Shaping a nanobody against a DUF4258 protein

The surface this nanobody covers is an acidic stretch of strands and loops, running to the end of a helix and the start of the target's chain, with hydrophobic side chains among the charges. The target is a DUF4258 domain-containing protein from the FCB group of bacteria, possibly just one domain of it.

Target sequence: MQNRLKLRRHAHERRFKRDIRRDEIREVLENGEVIEERPEATPFPKYTMLGWTRYGSRPLHVVAADDEEKDVTYVLTVYEPDPDLWTDDFREKRD

Starting nanobody: QVQLVESGGGLVQAGDSLRLSCAASGRNFDYLTMGWFRQAPGKERERVASIKARSGSTDYADSVKGRFTISRDNAKRTLYLQMNTLKPEDTAVYYCAAKPIGLDYYWGQGTQVTVSS

The predicted pose of the binder on its target:
């Protein structure tokens, strides 16, 4: 059974505008950590992963939905977290 | 970059039990879908059992249902396969496998299980 990774249209638009490459998304999935989960999300559980790309200089959040039955993961959005909105380690939103 | 190390294989007699272990290193153990696969000489690798990352739903090959039980211990970062009522047909190299969110499986090096009549 082979997992398939698919970028939704919004994620494509976001990454084009923000110069976030597909290999950066894969790097976050490989080496990042899950910082937030919405197991009750519909139609599939959602996860936010934090990773660091460009040799550790660029934090990224990848938001994904995981269809376990079809073995497909959808990348819903990707962004470089705003340091004014997130704690210094980018794991939590500021109050 | 998940690394997987299997243990617990060996030579046993038909009807015996064995418990396989797979120690996993790396991040996000709780979010790995994991499984056991096996390969007998001259045959293709086949799925034996799997356990979903968060739901914990299990699935088994028909040939092992009722005899094998997959489980995991997140605190110990370890996957298990309890194999009861072993048959000579269960003889194979058993592989631990883990699939992170959005990626393909990572594989261990395997542990040999040999069941004599």
């Amino acid at each position: 059974m082979q997992n398939r990774l698919k970028l939704r249209r919004h994620a494509h638009e976001r990454r084009f505008k923000r110069d976030i490459r597909r290999d950066e998304i894969r790097e976050v999935l490989e080496n990042g950590e899950v910082i937030e989960e919405r197991p009750e999300a519909t139609p599939f559980p959602k996860y936010t992963m934090l990773g660091w790309t460009r040799y550790g200089s660029r934090p990224l959040h990848v938001v994904a939905a995981d269809d376990e039955e079809k073995d497909v993961t959808y990348v819903l959005t990707v962004y470089e977290p705003d340091p004014d909105l997130w704690t210094d380690d980018f794991r939590e939103k500021r109050d | 970059q998940v690394q997987l190390v299997e243990s617990g294989g060996g030579l046993v007699q038909a009807g015996d039990s064995l418990r396989l272990s797979c120690a996993a290193s790396g991040r996000n153990f709780d979010y790995l879908t994991m499984g056991w696969f096996r390969q007998a000489p001259g045959k293709e690798r086949e799925r034996v059992a799997s356990i979903k990352a968060r739901s914990g739903s299990t699935d088994y090959a028909d040939s092992v249902k009722g005899r094998f039980t997959i489980s995991r211990d997140n605190a110990k970062r370890t996957l298990y396969l309890q194999m009861n009522t072993l048959k000579p047909e269960d003889t194979a190299v058993y592989y631990c496998a883990a699939k992170p969110i959005g990626l393909d499986y990572y594989w261990g090096q395997g542990t040999q299980v040999t069941v004599s009549s």

Nothing here is measured in a laboratory: every structure and every outcome is a computer prediction. Residues are numbered sequentially along each chain, without an antibody numbering scheme. Swaps are always in the binder, and each variant is compared with the running best, initially the starting nanobody.

1. What happens with tryptophan in place of Asn28 in CDR1 and, in CDR3, threonine in place of Lys99, tryptophan in place of Ile101 and tyrosine in place of Leu103? Predicted affinity falls sharply. Asn28 hydrogen-bonds to the target's backbone at Gly32 and Val34, and Lys99 pairs with its Asp71, while Ile101 rests against its Tyr47 and Leu103 against its Leu29 and Glu30. The variant has no reliable pose, so lost polar bonds and added bulk are only suspects.

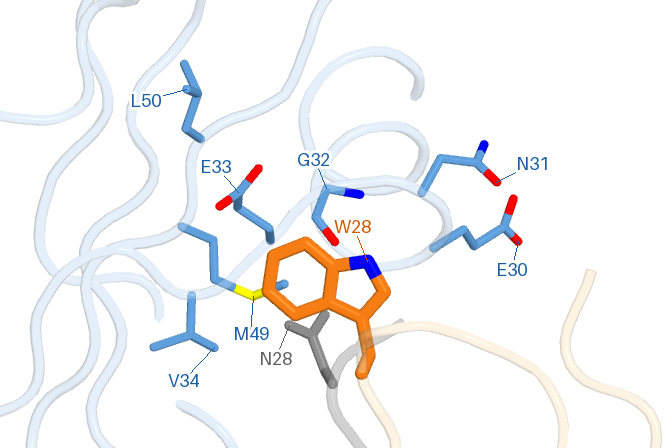
Tryptophan in place of Asn28, laid onto the earlier pose near the target's Gly32, Glu33 and Val34, with the old side chain gray, the new one orange and target residues blue. These views use one predicted model apiece and draw its polar contacts as dashes; some don't hold up in repeat predictions, and the text doesn't count them.

2. How about phenylalanine in place of Asn28, serine in place of Ala53 in CDR2, and glutamate in place of Asp104 and phenylalanine in place of Tyr105 in CDR3? This variant is predicted to bind far more weakly, and its placement is uncertain. Ala53 and Tyr105 only graze the target, but Asn28 and Asp104 hydrogen-bond to its backbone, the latter at Asn3. Such bonds depend on exact reach, which the swaps may spoil.

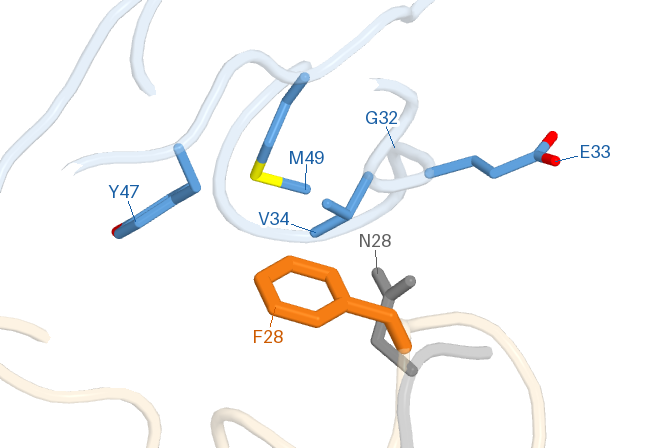
Phenylalanine in place of Asn28, beside the target's Gly32, Glu33 and Val34.

3. What does arginine in place of Tyr106 in CDR3 do? Predicted binding is stronger. The tyrosine only brushes the target's Glu30, whereas arginine forms a salt bridge with it, and the binder's Gln1 settles against the same glutamate. A long, positive side chain seems to make use of a charge that the ring leaves unanswered. This variant becomes the running best.

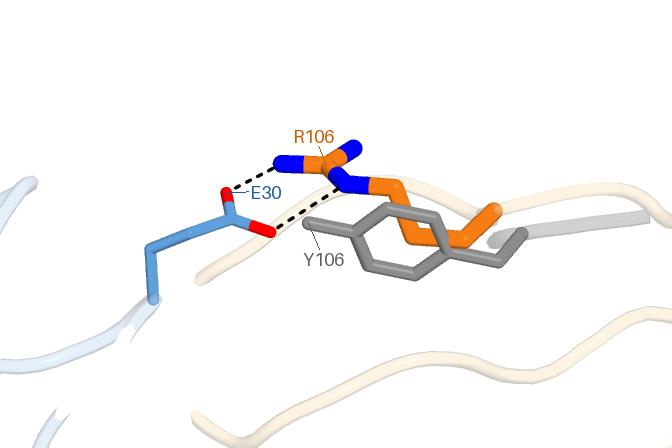
Arginine in place of Tyr106, with the target's Glu30.

4. And valine in place of Tyr31 in CDR1? This swap is predicted to destabilize the complex greatly. Tyrosine lies across the target's Val34, Glu37 and Tyr47 and hydrogen-bonds to Glu37; valine reaches only Tyr47. The binder's Asn28 gains contact with Val34, but its Arg27 loses a salt bridge to the target's Glu33. Valine is probably too short to cover this patch.

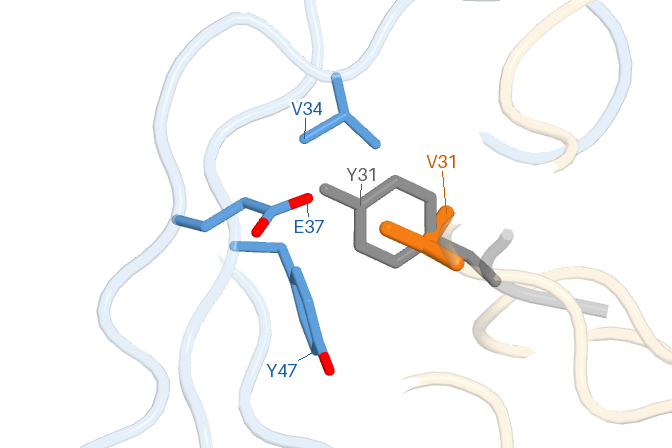
Valine in place of Tyr31, with the target's Val34, Glu37 and Tyr47.

5. What follows from aspartate in place of Arg54 in CDR2 and phenylalanine in place of Leu103? Predicted affinity falls steeply, leaving no trustworthy pose. Arg54 forms a salt bridge with the target's Glu37, so aspartate would plausibly turn attraction into repulsion. Phenylalanine may also fit poorly where leucine meets the target's Leu29 and Glu30, and the effects cannot be separated.

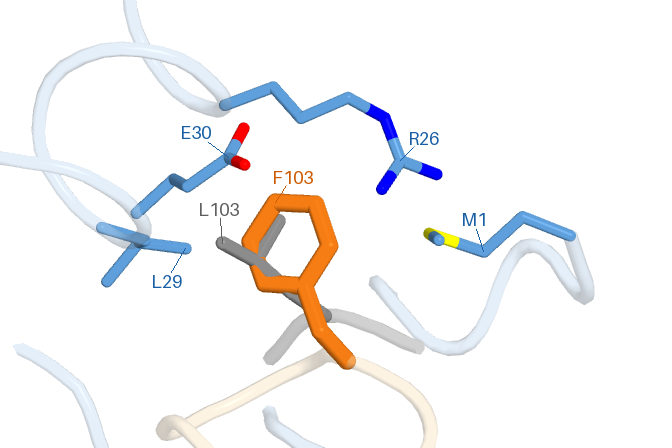
Phenylalanine in place of Leu103, near the target's Leu29 and Glu30.

6. Where do arginine in place of Lys99 and proline in place of Asp104 take us? Together they are predicted to strengthen binding. Lysine pairs with the target's Asp71; arginine, with its broad charged tip, bridges to both Asp66 and Asp71, hydrogen-bonds to Asn3 and touches Glu68. Proline gives up aspartate's contact with the target's Gln2 and only skims Asn3, but the backbones of binder Pro100 and Leu103 now bond to Asn3, and Gln1 bonds to the target's Glu30. Arginine looks the likelier contributor, though neither swap is tested alone. Both enter the running best.

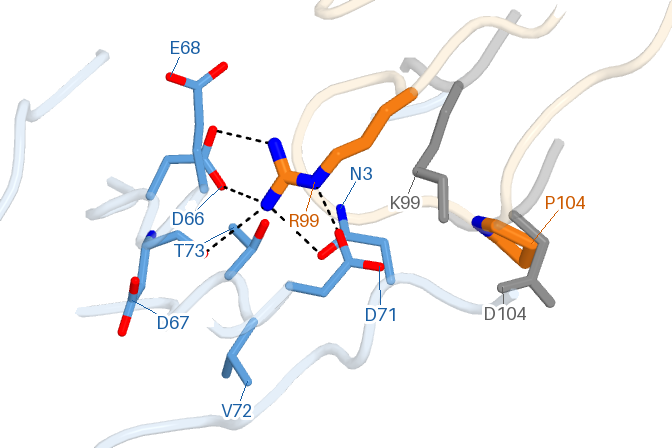
Arginine in place of Lys99 and proline in place of Asp104, with the target's Asn3, Asp66, Glu68 and Asp71.

7. What comes of phenylalanine in place of Tyr31, isoleucine in place of Ala53, tyrosine in place of Arg99 and threonine in place of Tyr105? Predicted binding is much weaker, with no dependable pose. Tyrosine cannot reproduce Arg99's salt bridges, and threonine is small for the job of Tyr105, which now lies along the target's first residues and hydrogen-bonds to its Asp71. Either loss could matter, so this says little about positions 31 and 53.

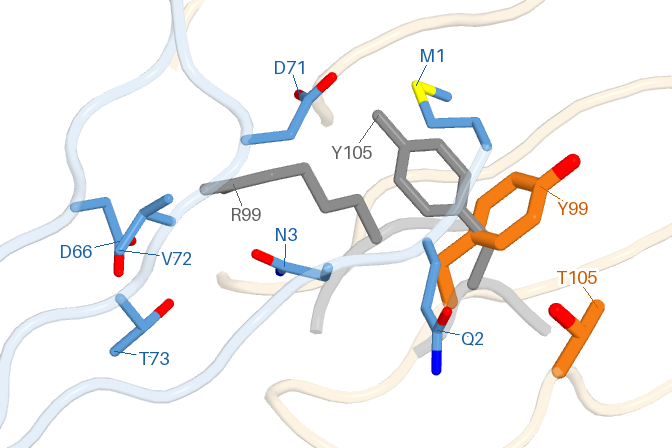
Tyrosine in place of Arg99 and threonine in place of Tyr105, near the target's Met1, Asn3, Asp66 and Asp71.

8. Now, what of asparagine in place of Tyr31, arginine in place of Lys52 in CDR2, threonine in place of Ile101 and tryptophan in place of Tyr105? The set is predicted to weaken binding severely, and no clear pose emerges. Tyr31 and Ile101 both lean on the target's Tyr47, with Ile101 also reaching its Met49, so smaller polar residues may leave that patch exposed. Lys52's salt bridge to the target's Glu69 and Tyr105's bond to its Asp71 are also at stake.

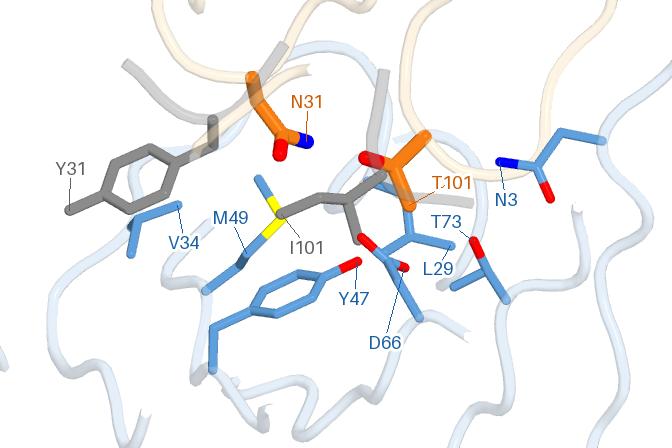
Threonine in place of Ile101 and asparagine in place of Tyr31, near the target's Val34, Tyr47 and Met49.

9. How does serine in place of Tyr31 fare by itself? Predicted affinity falls a long way, and the binder cannot be placed with confidence. Serine keeps a hydroxyl but lacks the ring that spans the target's Val34, Glu37 and Tyr47. Taken with the valine result, this suggests that the position needs a broad side chain.

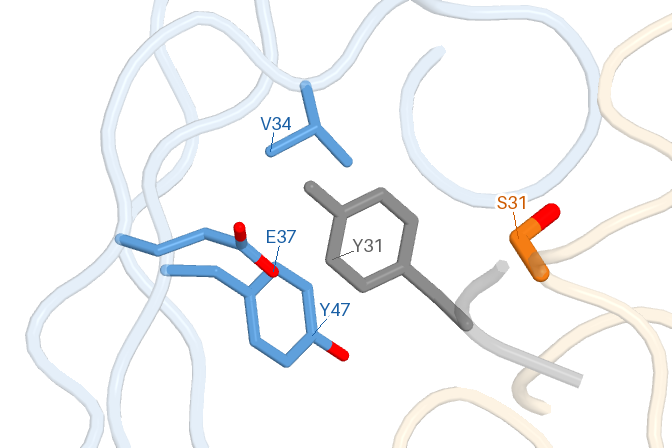
Serine in place of Tyr31, with the target's Val34, Glu37 and Tyr47.

10. What if CDR3 takes histidine in place of Arg99, valine in place of Ile101, asparagine in place of Gly102 and phenylalanine in place of Leu103? The variant is predicted to bind much more weakly and has no settled pose. Histidine, shorter and mostly neutral, is an unlikely partner for the target's Asp66 and Asp71. Gly102 bonds through its backbone to the target's Thr73, where a side chain may be in the way, and the hydrophobic contacts on either side change shape too.

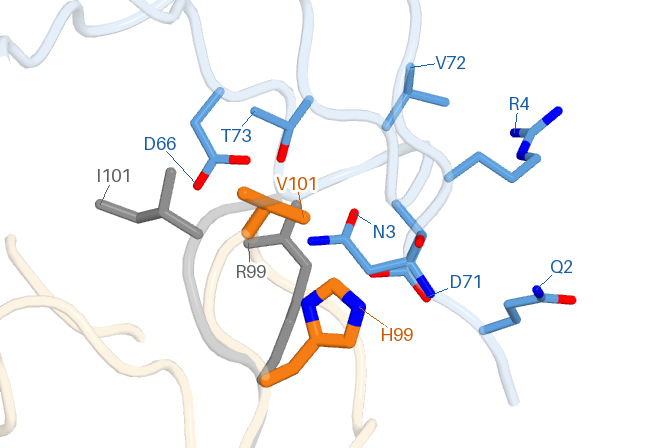
Histidine in place of Arg99 and valine in place of Ile101, laid onto the earlier pose near the target's Asp66, Asp71 and Thr73.

11. What is the effect of isoleucine in place of both Asn28 and Thr33 in CDR1, with valine in place of Pro100 and alanine in place of Arg106? These swaps are predicted to destabilize the complex badly; the pose is unresolved. Isoleucine's side chain can supply neither Asn28's bonds to the target's backbone nor Thr33's bond to its Glu68. Losing Pro100 may also loosen CDR3 near the target's Asn3, while Arg106 only grazes its Glu30 in this running best.

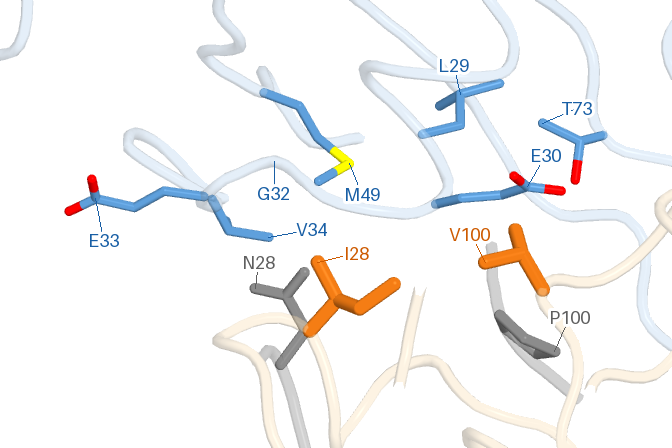
Isoleucine in place of Asn28 and valine in place of Pro100, near the target's Gly32, Val34 and Thr73.

12. What about lysine in place of Arg27 in CDR1, phenylalanine in place of Tyr31, tyrosine in place of Arg54 and aspartate in place of Pro104? Predicted affinity rises. Position 54 trades its salt bridge with the target's Glu37 for a ring nestled among Pro45, Tyr47, Asp66 and Glu68, with hydrogen bonds to Asp66 and, through backbone, Glu68. Phe31 covers the same target residues as tyrosine, suggesting that the hydroxyl is dispensable. Lys27 gives up a salt bridge to the target's Glu33 but bonds to its Asn31 backbone and avoids arginine's closeness to the like-charged target Arg91. The restored Asp104 touches the target's Gln2 and bonds to its Asn3 backbone. Elsewhere, binder Ser55 and Tyr105 gain backbone bonds, while Gln1 loses its hydrogen bond and Arg99 shifts its packing. Credit belongs to the whole set, which becomes the running best.

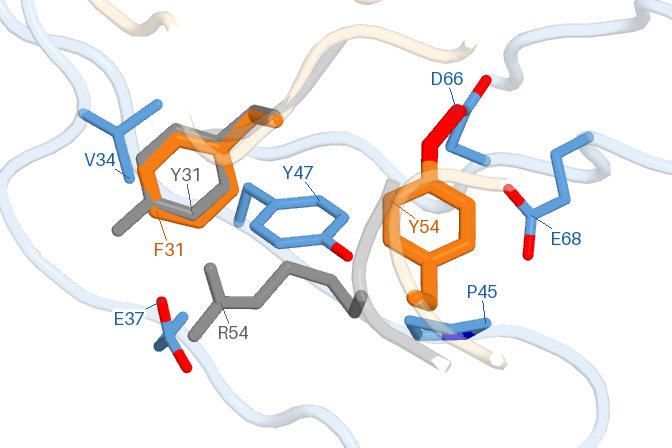
Tyrosine in place of Arg54 and phenylalanine in place of Tyr31, with the target's Val34, Glu37, Pro45, Tyr47, Asp66 and Glu68.

13. What results from alanine in place of Tyr54, lysine in place of Ser55, aspartate in place of Ile101 and methionine in place of Leu103? Predicted binding is far weaker, without a credible pose. Alanine removes the ring beside the target's Pro45 and Tyr47, and aspartate puts a charge where isoleucine meets its Tyr47 and Met49. Both seem costly, though the swaps at Ser55, by the target's Glu68, and Leu103, by its Leu29, may contribute.

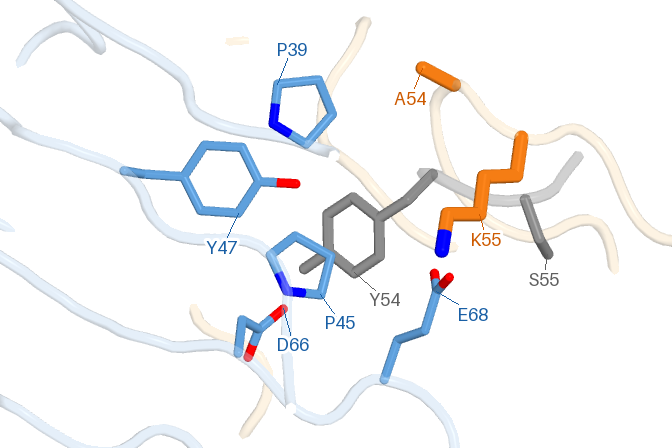
Alanine in place of Tyr54 and lysine in place of Ser55, laid onto the earlier pose near the target's Pro45, Tyr47 and Glu68.

14. How does the binder respond to isoleucine in place of Asn28, leucine in place of Ala53, arginine in place of Ser55 and threonine in place of Asp104? Predicted affinity falls heavily, and the pose is again in doubt. Asn28 and Asp104 lose the groups that bond to the target's backbone. Ala53 and Ser55 both make backbone hydrogen bonds with the target's Glu68, a close approach that larger side chains might disturb.

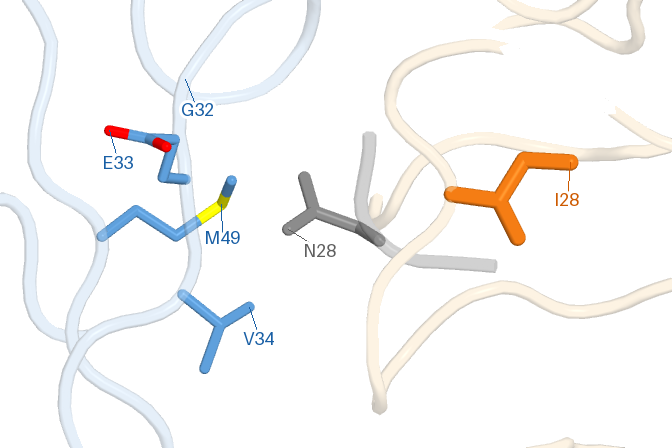
Isoleucine in place of Asn28, with the target's Gly32, Glu33 and Val34.

15. And lysine in place of Gly102, with leucine in place of Arg106? The pair is predicted to weaken binding drastically, with no firm pose to inspect. Leucine cannot keep the salt bridge to the target's Glu30. Lysine might seem suited to an acidic surface, but glycine's backbone bond to the target's Thr73 may leave no room for it.

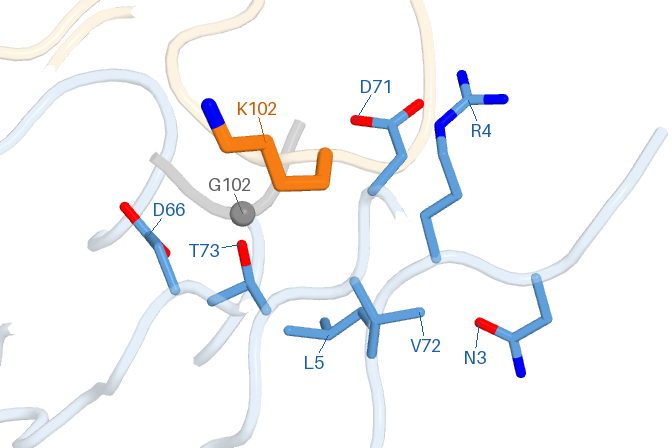
Lysine in place of Gly102, near the target's Asn3, Asp71 and Thr73.

16. What do we get with tyrosine in place of Phe31, histidine in place of Arg99, threonine in place of Ile101 and tyrosine in place of Arg106? The variant is predicted to bind far more weakly. His99 hardly reaches the target's Asp71, and the salt bridges to Asp66 and Asp71 vanish. Thr101 leaves the target's Tyr47 and Met49 for Asp66, Asp71, Val72 and Thr73. Tyr106 bonds to the backbone of the target's Glu30 instead of pairing with its charge, Tyr31 bonds to its Glu37, and binder Lys27 and Asn28 lose contacts. The new hydrogen bonds apparently cannot repay the lost charge pairing and packing.

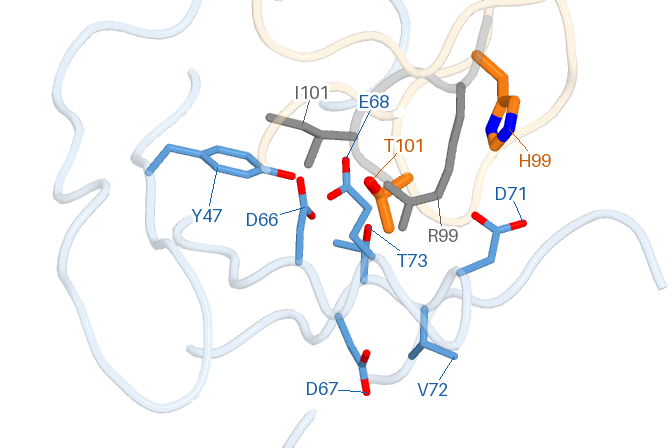
Threonine in place of Ile101 and histidine in place of Arg99, with the target's Tyr47, Asp66, Asp71 and Thr73.

17. What happens with arginine in place of Lys52, Tyr54 and Gly102, plus valine in place of Asp104? Predicted binding is very much weaker, and no convincing pose remains. The swaps put at risk Lys52's hold on the target's Glu68, Tyr54's fit against its Pro45 and Tyr47, Gly102's bond to its Thr73 and Asp104's bond to its Asn3. Added positive charge seems no substitute for fit.

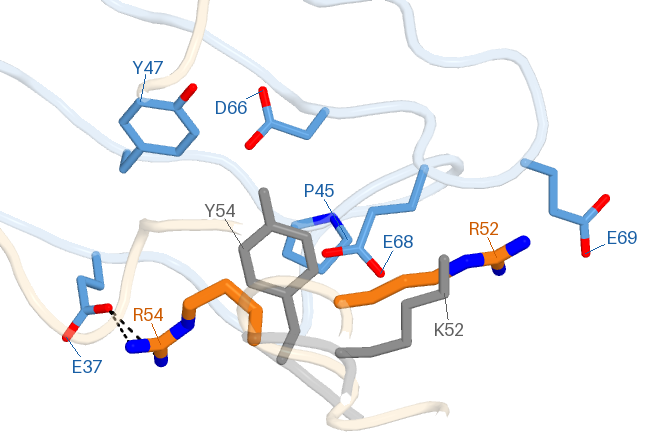
Arginine in place of Tyr54 and Lys52, near the target's Glu37, Tyr47, Asp66, Glu68 and Glu69.

The overall best is variant 12, predicted to bind far more tightly than the starting nanobody, with a confidently modelled interface. It carries Lys27, Phe31, Tyr54, Arg99 and Arg106, while position 104 is back to aspartate.

Final nanobody: QVQLVESGGGLVQAGDSLRLSCAASGKNFDFLTMGWFRQAPGKERERVASIKAYSGSTDYADSVKGRFTISRDNAKRTLYLQMNTLKPEDTAVYYCAARPIGLDYRWGQGTQVTVSS

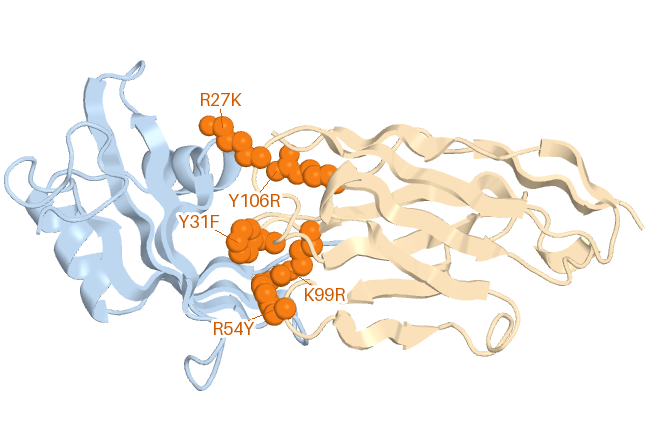
The final complex, with the target pale blue, the binder pale orange and side chains that differ from the start as orange spheres.

What does this target want from a binder? The predictions favor positive charges placed at particular acids: arginine at binder position 106 for the target's Glu30, and arginine at 99 for its Asp66 and Asp71. Around the target's Tyr47 they favor an aromatic ring at 31, tyrosine at 54 and isoleucine at 101, with leucine at 103 against the target's Leu29. They also favor keeping Asn28 for the target's backbone, Gly102 for its Thr73, Tyr105 for its Met1 and Asp71, and small residues at 53 and 55 beside its Glu68.

The predictions disfavor small side chains at 31 and, less certainly, negative charge at 54 or 101, bulk at 28 or 102, and loss of the arginines at 99 and 106. Only the swaps at 31 and 106 are tested singly, so the rest is inferred from combinations and modelled contacts.